# An antibody Fv against the helical face of a DUF3568 protein

The target was a DUF3568 domain-containing protein from Emticicia, and the sequence used may represent one domain of it. The site was a largely helical surface on which hydrophobic side chains lay among many glutamates and a few basic residues, with an acidic loop alongside.

Target sequence: MKKLCNLFLISALGLVFFSSCENKGDISISHSETHDLYKFTARYPERFTKEVQQYLDEELENESDFSFENARLDADMVLDNKMAFYIRMYPGSLKIEMDKTKNSYENYARMKKMGEGLGKILKDENQ

Starting antibody Fv: VH: QVQLQESGPGLVKPSQTLSLTCSFSGFSLSNPFIAVGWIRQPSGKGLEWLAHIDFRGNTNYNPSLKSRLTISKDTSKNQVSLKITSVTAADTAVYFCARESAIFGPIRSWGQGTLVTVSS VL: DIQMTQSTSSLSASVGDRVTITCRASQSVSYALNWYQQKPGKAVKLLIYWASTLEDGVPSRFSGSGSGTDYTLTISSLQQEDFATYFCQQSYDDPYTFGQGTKLEIK

The predicted pose of the binder on its target:
Amino acid sequence: MKKLCNLFLISALGLVFFSSCENKGDISISHSETHDLYKFTARYPERFTKEVQQYLDEELENESDFSFENARLDADMVLDNKMAFYIRMYPGSLKIEMDKTKNSYENYARMKKMGEGLGKILKDENQ
Amino acid sequence: QVQLQESGPGLVKPSQTLSLTCSFSGFSLSNPFIAVGWIRQPSGKGLEWLAHIDFRGNTNYNPSLKSRLTISKDTSKNQVSLKITSVTAADTAVYFCARESAIFGPIRSWGQGTLVTVSS
Amino acid sequence: DIQMTQSTSSLSASVGDRVTITCRASQSVSYALNWYQQKPGKAVKLLIYWASTLEDGVPSRFSGSGSGTDYTLTISSLQQEDFATYFCQQSYDDPYTFGQGTKLEIK
Repeated sequence: MKKLCNLFLISALGLVFFSSCENKGDISISHSETHDLYKFTARYPERFTKEVQQYLDEELENESDFSFENARLDADMVLDNKMAFYIRMYPGSLKIEMDKTKNSYENYARMKKMGEGLGKILKDENQ
Repeated sequence: QVQLQESGPGLVKPSQTLSLTCSFSGFSLSNPFIAVGWIRQPSGKGLEWLAHIDFRGNTNYNPSLKSRLTISKDTSKNQVSLKITSVTAADTAVYFCARESAIFGPIRSWGQGTLVTVSS
Repeated sequence: DIQMTQSTSSLSASVGDRVTITCRASQSVSYALNWYQQKPGKAVKLLIYWASTLEDGVPSRFSGSGSGTDYTLTISSLQQEDFATYFCQQSYDDPYTFGQGTKLEIK
């Protein structure tokens, strides 16, 4: 197995190009849940970064004017429906942490279904 | 802008195979989060989901109709086709194609529908 | 299959009225419940998804609520353009299933 690819870093302030990468196509999906916290972590091939971002936009479109396309995030977010979560998002990487005590059960169930669905679709891609 | 358009025969005789094609634009089946599906509505009746197909070619069929349905895609042409074998008058309906989430979510984009009548 | 029931097939109301349309699932769909509007000769339009989230471009007079097996669509002040058939649909599990529809007729 051989790989060498270009890594594009996109910042909130602009585009920065670096020409060096190693594309492995690894997929890793992790869910964890405690009484007070739901966490979803995903790593996926960078080529699906745009599609993951578009999916988040579609699922959360009317809860925020914010677009996830081309975004790099490490931030706490509160949407118009009061859904509150921490998100970290880079090419090929997504992490969401939701404090269940700051969210309605409806918003928690929605986030959990999104995370489970993302995991299912991304794991099928690895095959 | 997402658009979907159904193409079908209009009239089909009983026992024949009904073939429908959906041509779409504004999205691609190379996106792993998208599926294209078919829904039908008999006159004066409710909506019945039939099938969908995703970018990998994974298919899901309504279990009550599965033995008669075949869905297929041509990603390079942005087309999805549905075949229904051994049609009867009960298959008379408006047939819609739709862009679906591969993760069973809301159906945001629907075609205008095409009427198919099964009649002797 | 999860069966979706809209107990009212037809409803008449006047402009300005508050209208509520109900939908019951044969088992819990955990907020994965969507509402659609269908008008003759027009593409079906998504109104509400995830039980209560308005789709972009849908007027704020539409709202959704419910949990478990029981869900409602409310139009707070009915307008002339709201004459249509309304369907609920669960997206919790395959196959997608729809209620039989409620036709709203404006007097």

Binder residues carry the prefix H: for the heavy chain or L: for the light chain, and residues without a prefix belong to the target. Numbering is sequential along each chain and follows no antibody scheme. Every structure and every effect on binding came from a model's predictions, and none was measured.

## The hydrophobic patch and its charged surroundings

The first candidate combined H:Phe33 to Met, H:Ile103 to Val and L:Ala32 to Asp, and predicted binding dropped sharply. In the starting design, H:Phe33 of CDR-H1 had rested against Glu51, Val52, Tyr55, Leu118, Ile121 and Leu122. H:Ile103 of CDR-H3 had covered Tyr55, Gly117 and Ile121, while L:Ala32 had only grazed Lys113. The candidate could not be placed reliably on the target. Removing a ring from this hydrophobic patch was a plausible cause, but the three effects could not be separated.

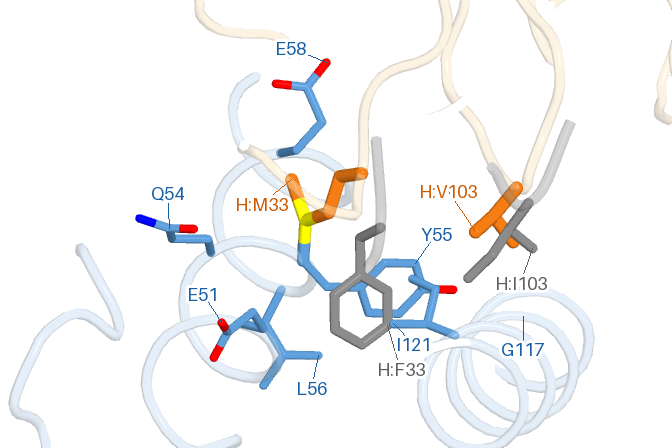
H:Phe33 to Met and H:Ile103 to Val, with old side chains in gray, new ones in orange and target residues, including Glu51, Tyr55 and Ile121, in blue. Each close-up shows one of several predicted models, with close polar atoms joined by dashes; the text goes by what most predictions agree on, which may be fewer bonds.

Changing L:Trp50 to Leu in CDR-L2 was highly detrimental to modelled binding. The tryptophan had lain against Glu106, Ala109, Arg110 and Lys113 and hydrogen-bonded to the Glu106 backbone. With leucine, no dependable binding geometry emerged, probably because its side chain offers neither the broad face nor the hydrogen-bond donor of an indole.

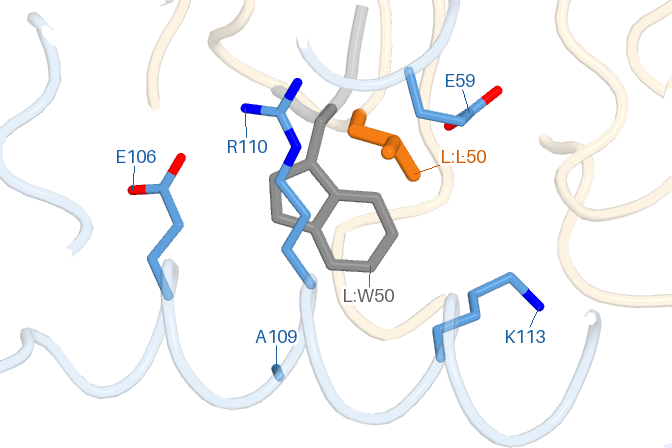
L:Trp50 to Leu, overlaid on the earlier design's pose beside Glu106, Ala109, Arg110 and Lys113.

When H:Phe55 to Tyr, L:Glu55 to Trp and L:Tyr92 to Gln were introduced into the starting design, predicted binding declined. H:Phe55 had touched Glu125, L:Glu55 had sat near the similarly charged Glu61, and L:Tyr92 had brushed Lys113. Removing an acid near Glu61 might have been expected to help, but the new complex was too uncertain for its contacts to explain the decline.

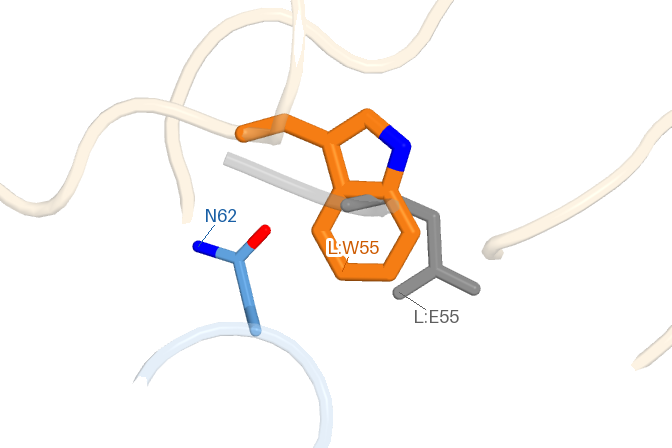
L:Glu55 to Trp, shown with the target's Asn62.

With H:Pro32 to Ala, H:Arg99 to Gly and L:Tyr31 to Leu, computed binding fell steeply. The proline had contacted Phe48 and Glu51, the arginine had formed a salt bridge with Glu58, and the tyrosine had leaned on Tyr105 and Glu106. Side chains shrank in three loops at once and no trustworthy pose remained, so no single substitution could be blamed.

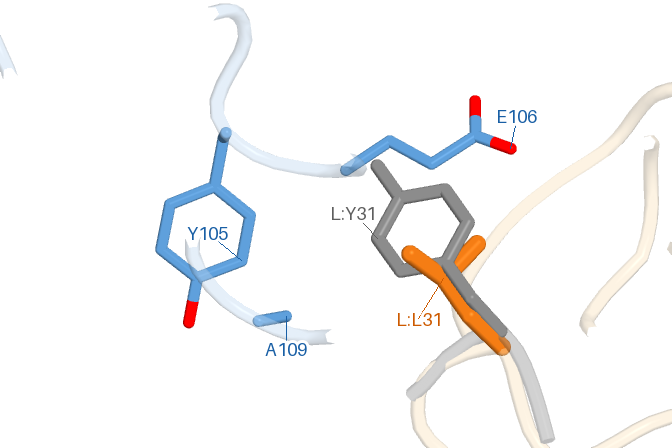
L:Tyr31 to Leu, overlaid on the earlier design's pose near Tyr105, Glu106 and Ala109.

On its own, H:Arg99 to Asp in CDR-H3 was severely detrimental to predicted binding. The salt-bridge partner of Glu58 became a shorter, negatively charged residue, and the Fv found no convincing position. The likely explanation was that an attraction had been exchanged for repulsion beside an already acidic helix.

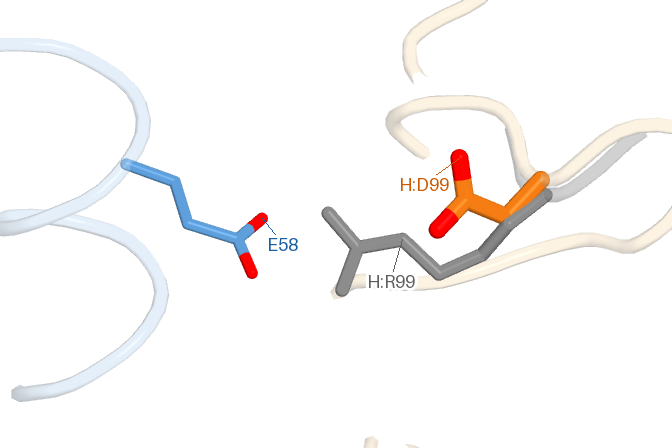
H:Arg99 to Asp, overlaid on the earlier design's pose opposite Glu58.

## CDR-L1 beside Tyr105 and Ala109

When L:Tyr31 to Phe was introduced into the starting design, which was still the best design so far, modelled binding improved. The ring kept its contacts with Tyr105 and Glu106 and also reached Ala109, suggesting that it settled better without the hydroxyl.

Elsewhere, H:Ser101 gained a hydrogen bond to Glu59, the H:Ala102 backbone gained one to Tyr55, and H:Ile103 met Lys113. L:Glu55 and L:Asp56 no longer held their charges close to Glu61, although H:Arg108 lost its bond to the Glu58 backbone. The benefit may therefore have been spread across the interface. L:Phe31 was carried forward.

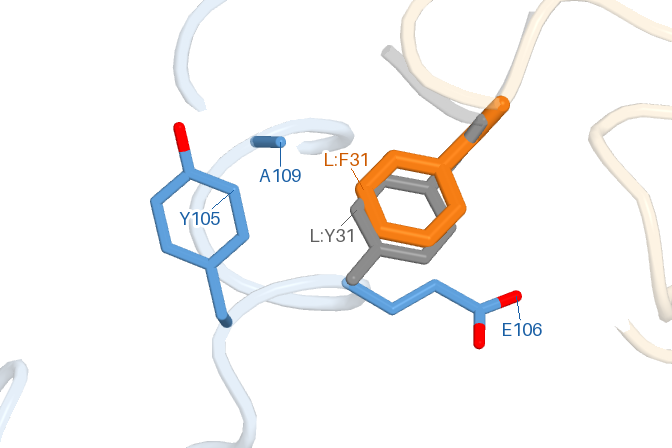
L:Tyr31 to Phe, shown with Tyr105, Glu106 and Ala109.

Given L:Phe31 to Asn at the same position, predicted binding dropped far below that of the best design so far. No reliable arrangement of the complex was found. A small polar amide presumably could not replace the nonpolar surface that phenylalanine had presented to Tyr105, Glu106 and Ala109.

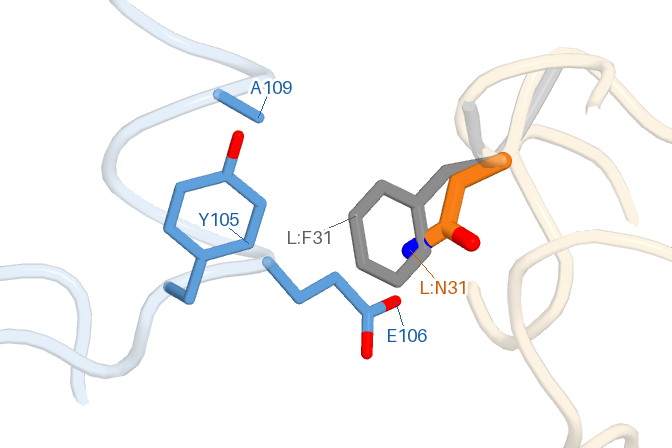
L:Phe31 to Asn, overlaid on the earlier design's pose beside Tyr105, Glu106 and Ala109.

## The heavy-chain loops around Tyr55 and Ile121

Together, H:Pro32 to Phe, H:Phe33 to Val and H:Ile103 to Val were strongly detrimental to computed binding. The Fv shifted, and the new H:Phe32 lay against Glu51, Tyr55 and Ile121. H:Val33 reached only Tyr55 and Glu58, H:Val103 lacked the isoleucine's contacts with Lys113 and Leu118, and Glu59 lost its bonds to H:Ser101 and H:Arg108. A ring at the neighbouring position apparently did not replace the reach of H:Phe33 toward Val52 and Leu118, though this candidate did not isolate that effect.

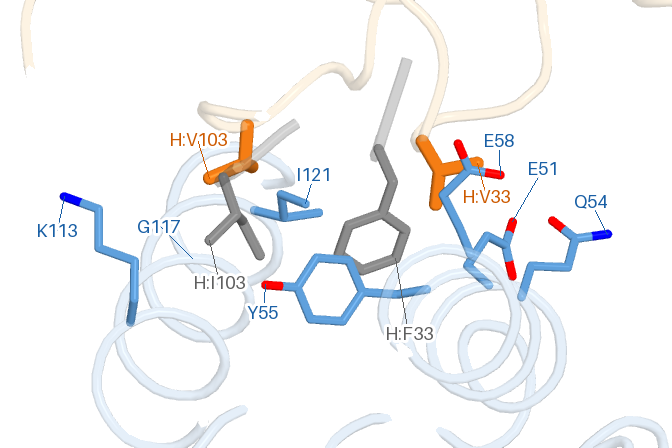
H:Ile103 to Val and H:Phe33 to Val, with target residues including Tyr55, Glu58, Gly117 and Ile121.

When H:Ala102 to Ile was made in the best design so far, predicted binding declined. The larger side chain reached Ile121, but the backbone hydrogen bond to Tyr55 disappeared. New contacts from H:Pro32 to Ile121 and from H:Arg108 to the Glu58 backbone did not compensate. A bulky, branched residue may have fitted this part of CDR-H3 less comfortably.

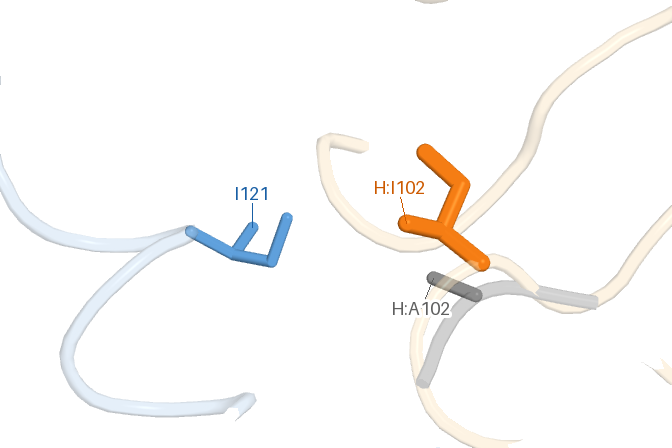
H:Ala102 to Ile, shown with Ile121.

## The acidic rim and neighbouring contacts

With L:Ser52 to Asn in CDR-L2, modelled binding dropped. Asparagine still hydrogen-bonded to Glu106, as serine had, so the local contact did not explain the result. The bonds from the H:Ala102 backbone to Tyr55 and from L:Tyr49 to Arg110 were lost, perhaps because accommodating the longer side chain disturbed the fit elsewhere.

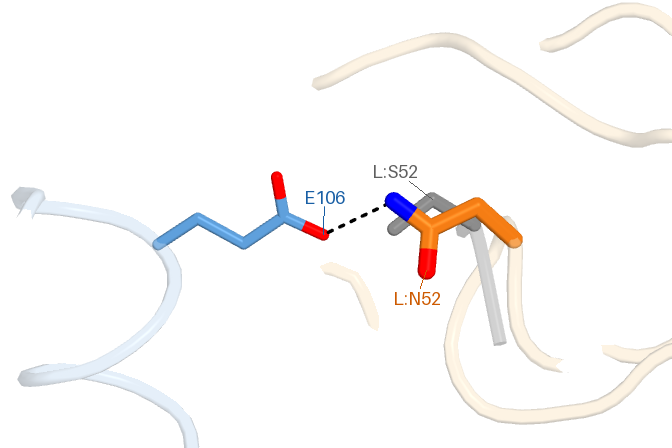
L:Ser52 to Asn, shown with Glu106.

The combination of H:Pro32 to Leu, H:Pro106 to Tyr and L:Glu55 to Lys was beneficial for predicted binding. H:Leu32 spanned Phe48 and Ile121, a more hydrophobic pair than the proline's Phe48 and Glu51. H:Tyr106 lay against Glu59 and hydrogen-bonded to it, where proline had made no lasting contact. L:Lys55 only skimmed Glu61, but it put a positive charge near the acidic loop.

H:Arg108 moved its salt bridge from Glu59 to Glu61 and regained its bond to the Glu58 backbone, and L:Tyr49 bonded to Glu61. The bond from H:Ala102 to Tyr55 and the contact of H:Ile103 with Leu118 were lost. The credit belonged to the set, and all three substitutions were carried forward.

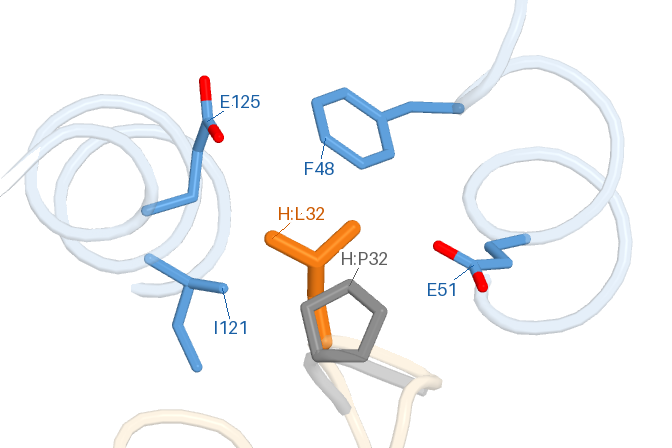
H:Pro32 to Leu among Phe48, Glu51, Ile121 and Glu125.

When H:Arg56 to Gln, L:Phe31 to Met and L:Tyr49 to Trp were added to that design, computed binding held about steady. Glutamine preserved the arginine's contact with Asp124, including the hydrogen bond to its backbone. Methionine touched Glu106 but gave up Tyr105 and Ala109, while the framework tryptophan kept a bond to Glu61 and spread onto Glu59 and Arg110. Gains and losses may have cancelled, and none of the three was kept.

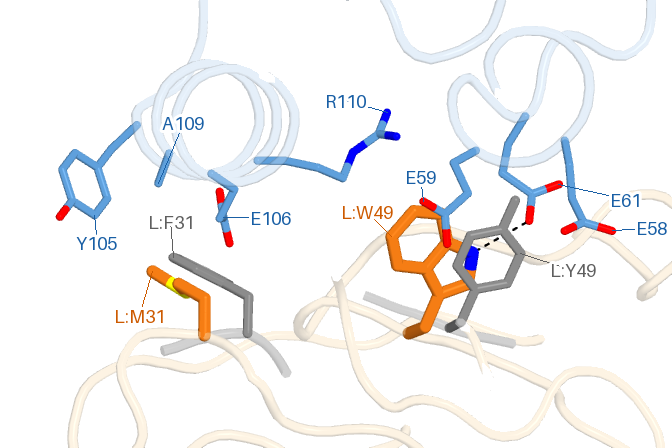
L:Tyr49 to Trp and L:Phe31 to Met, with target residues including Glu59, Glu61, Glu106 and Arg110.

Given L:Ser52 to Tyr, predicted binding fell. The ring rested on Glu106 but did not reproduce serine's hydrogen bond. Since asparagine had kept that bond and also fared worse, the position seemed to favor small size, with hydrogen bonding alone being insufficient.

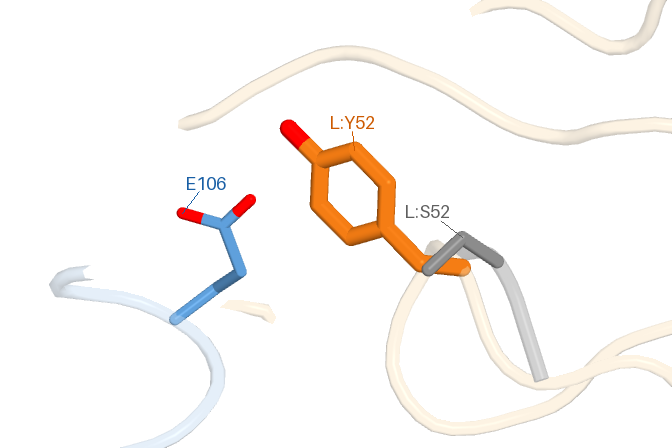
L:Ser52 to Tyr, shown with Glu106.

As a group, H:Arg56 to Ile, L:Ala51 to Ile and L:Leu54 to Ala were very detrimental to modelled binding. None of the new residues held a consistent contact with the target. The arginine's bond to the Asp124 backbone vanished, as did the faint contacts of L:Ala51 with Glu106 and of L:Leu54 with Glu61 and Glu63, and L:Thr53 came away from Glu61. Unlike arginine or glutamine, isoleucine has no side-chain donor, which may have mattered, but the CDR-L2 changes could equally have contributed.

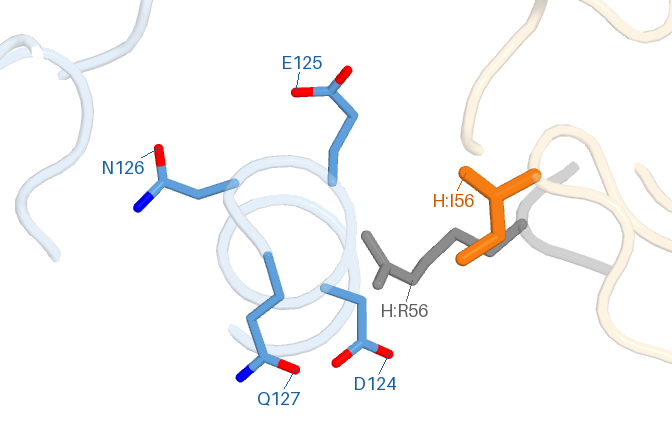
H:Arg56 to Ile beside Asp124, Glu125, Asn126 and Gln127.

## CDR-H3 and CDR-H1 across the helices

When H:Tyr106 to His was introduced into the best design so far, predicted binding stayed roughly level. Histidine made only glancing contact with Glu59, and H:Ser101 also lost its bond to that residue. Among other adjustments, H:Arg108 gained a salt bridge to Glu58 and H:Ile103 regained Leu118. The tyrosine's hydrogen bond thus appeared dispensable, but histidine offered no advantage and was not adopted.

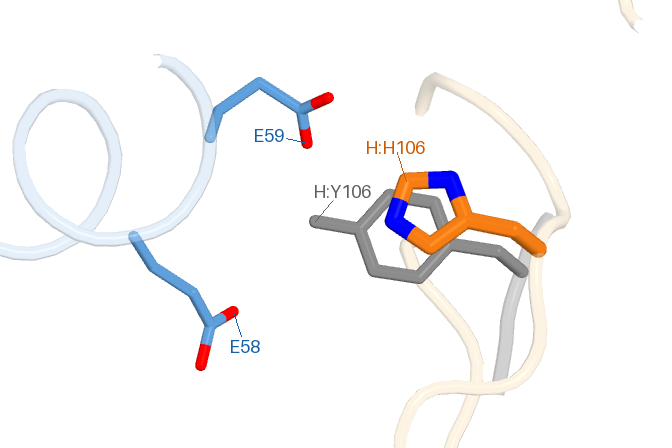
H:Tyr106 to His, shown with Glu58 and Glu59.

With H:Ile103 to Val alone, computed binding rose. Valine, one carbon smaller, kept Tyr55, Lys113 and Gly117, let go of Ile121, and formed a hydrogen bond to Lys113 through its own backbone. L:Asp56 no longer held its charge near Glu61, while H:Arg108 lost its bond to the Glu58 backbone. The smaller side chain may have let the loop sit closer to the helix, and it was carried forward. Both earlier candidates containing this valine had also replaced H:Phe33, so their poor showing probably came from the accompanying substitutions.

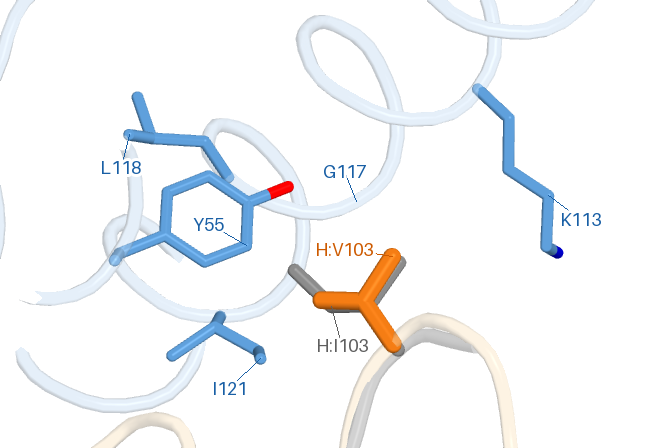
H:Ile103 to Val among Tyr55, Lys113, Gly117, Leu118 and Ile121.

Combining H:Phe33 to Val, H:Glu100 to Leu and H:Tyr106 to Asp was highly detrimental to predicted binding. H:Val33 retained only Tyr55, giving up Glu51, Val52, Leu118 and Ile121. Neither H:Glu100 nor its replacement engaged the target steadily. H:Asp106 lost the tyrosine's hold on Glu59 and brought a negative charge toward an acidic surface, and H:Arg108 switched its salt bridge from Glu61 to Glu59. Every candidate lacking H:Phe33 had now fared much worse, which pointed to the ring's importance, although it was never changed alone.

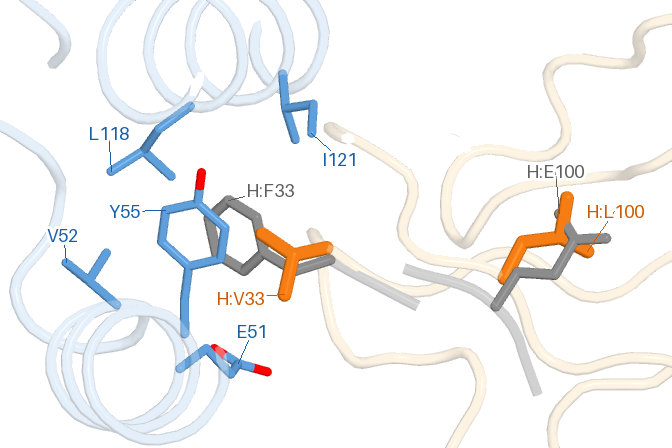
H:Phe33 to Val and H:Glu100 to Leu, with Glu51, Val52, Tyr55, Leu118 and Ile121.

## The whole interface

The best design overall carried H:Pro32 to Leu, H:Ile103 to Val, H:Pro106 to Tyr, L:Tyr31 to Phe and L:Glu55 to Lys. Its predicted binding was far better than that of the starting design, and its interface was modelled with confidence.

Final sequence: VH: QVQLQESGPGLVKPSQTLSLTCSFSGFSLSNLFIAVGWIRQPSGKGLEWLAHIDFRGNTNYNPSLKSRLTISKDTSKNQVSLKITSVTAADTAVYFCARESAVFGYIRSWGQGTLVTVSS VL: DIQMTQSTSSLSASVGDRVTITCRASQSVSFALNWYQQKPGKAVKLLIYWASTLKDGVPSRFSGSGSGTDYTLTISSLQQEDFATYFCQQSYDDPYTFGQGTKLEIK

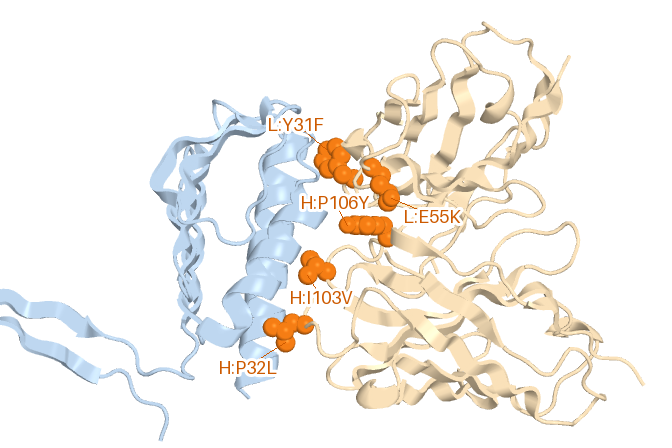
The whole final complex, with the target in pale blue, the binder in pale orange and the side chains that differ from the start as orange spheres.

On the helices, the predictions favored hydrophobic side chains of well-matched size. These were a ring at H:Phe33 against Val52, Tyr55, Leu118 and Ile121, a compact H:Val103 over Gly117, a nonpolar ring at L:Phe31 beside Tyr105 and Ala109, and the broad L:Trp50 against Arg110 and Lys113. H:Leu32, introduced only in combination, covered Phe48, and H:Phe104, which was never varied, lay against Glu59, Arg110, Lys113 and Met114.

Around the acidic rim, the predictions favored positive charges and hydrogen-bond donors. H:Arg99 paired with Glu58 and H:Arg108 with Glu61, H:Ser101 and H:Tyr106 bonded to Glu59, the small L:Ser52 bonded to Glu106, and H:Arg56 reached the backbone of Ile121 and Asp124. Single substitutions argued against an acid in place of H:Arg99, a small polar residue at L:Phe31, leucine at L:Trp50, and extra bulk at L:Ser52 or H:Ala102. Combined substitutions suggested, less firmly, that a design should also avoid losing the ring of H:Phe33 or the hydrogen-bond donor at H:Arg56.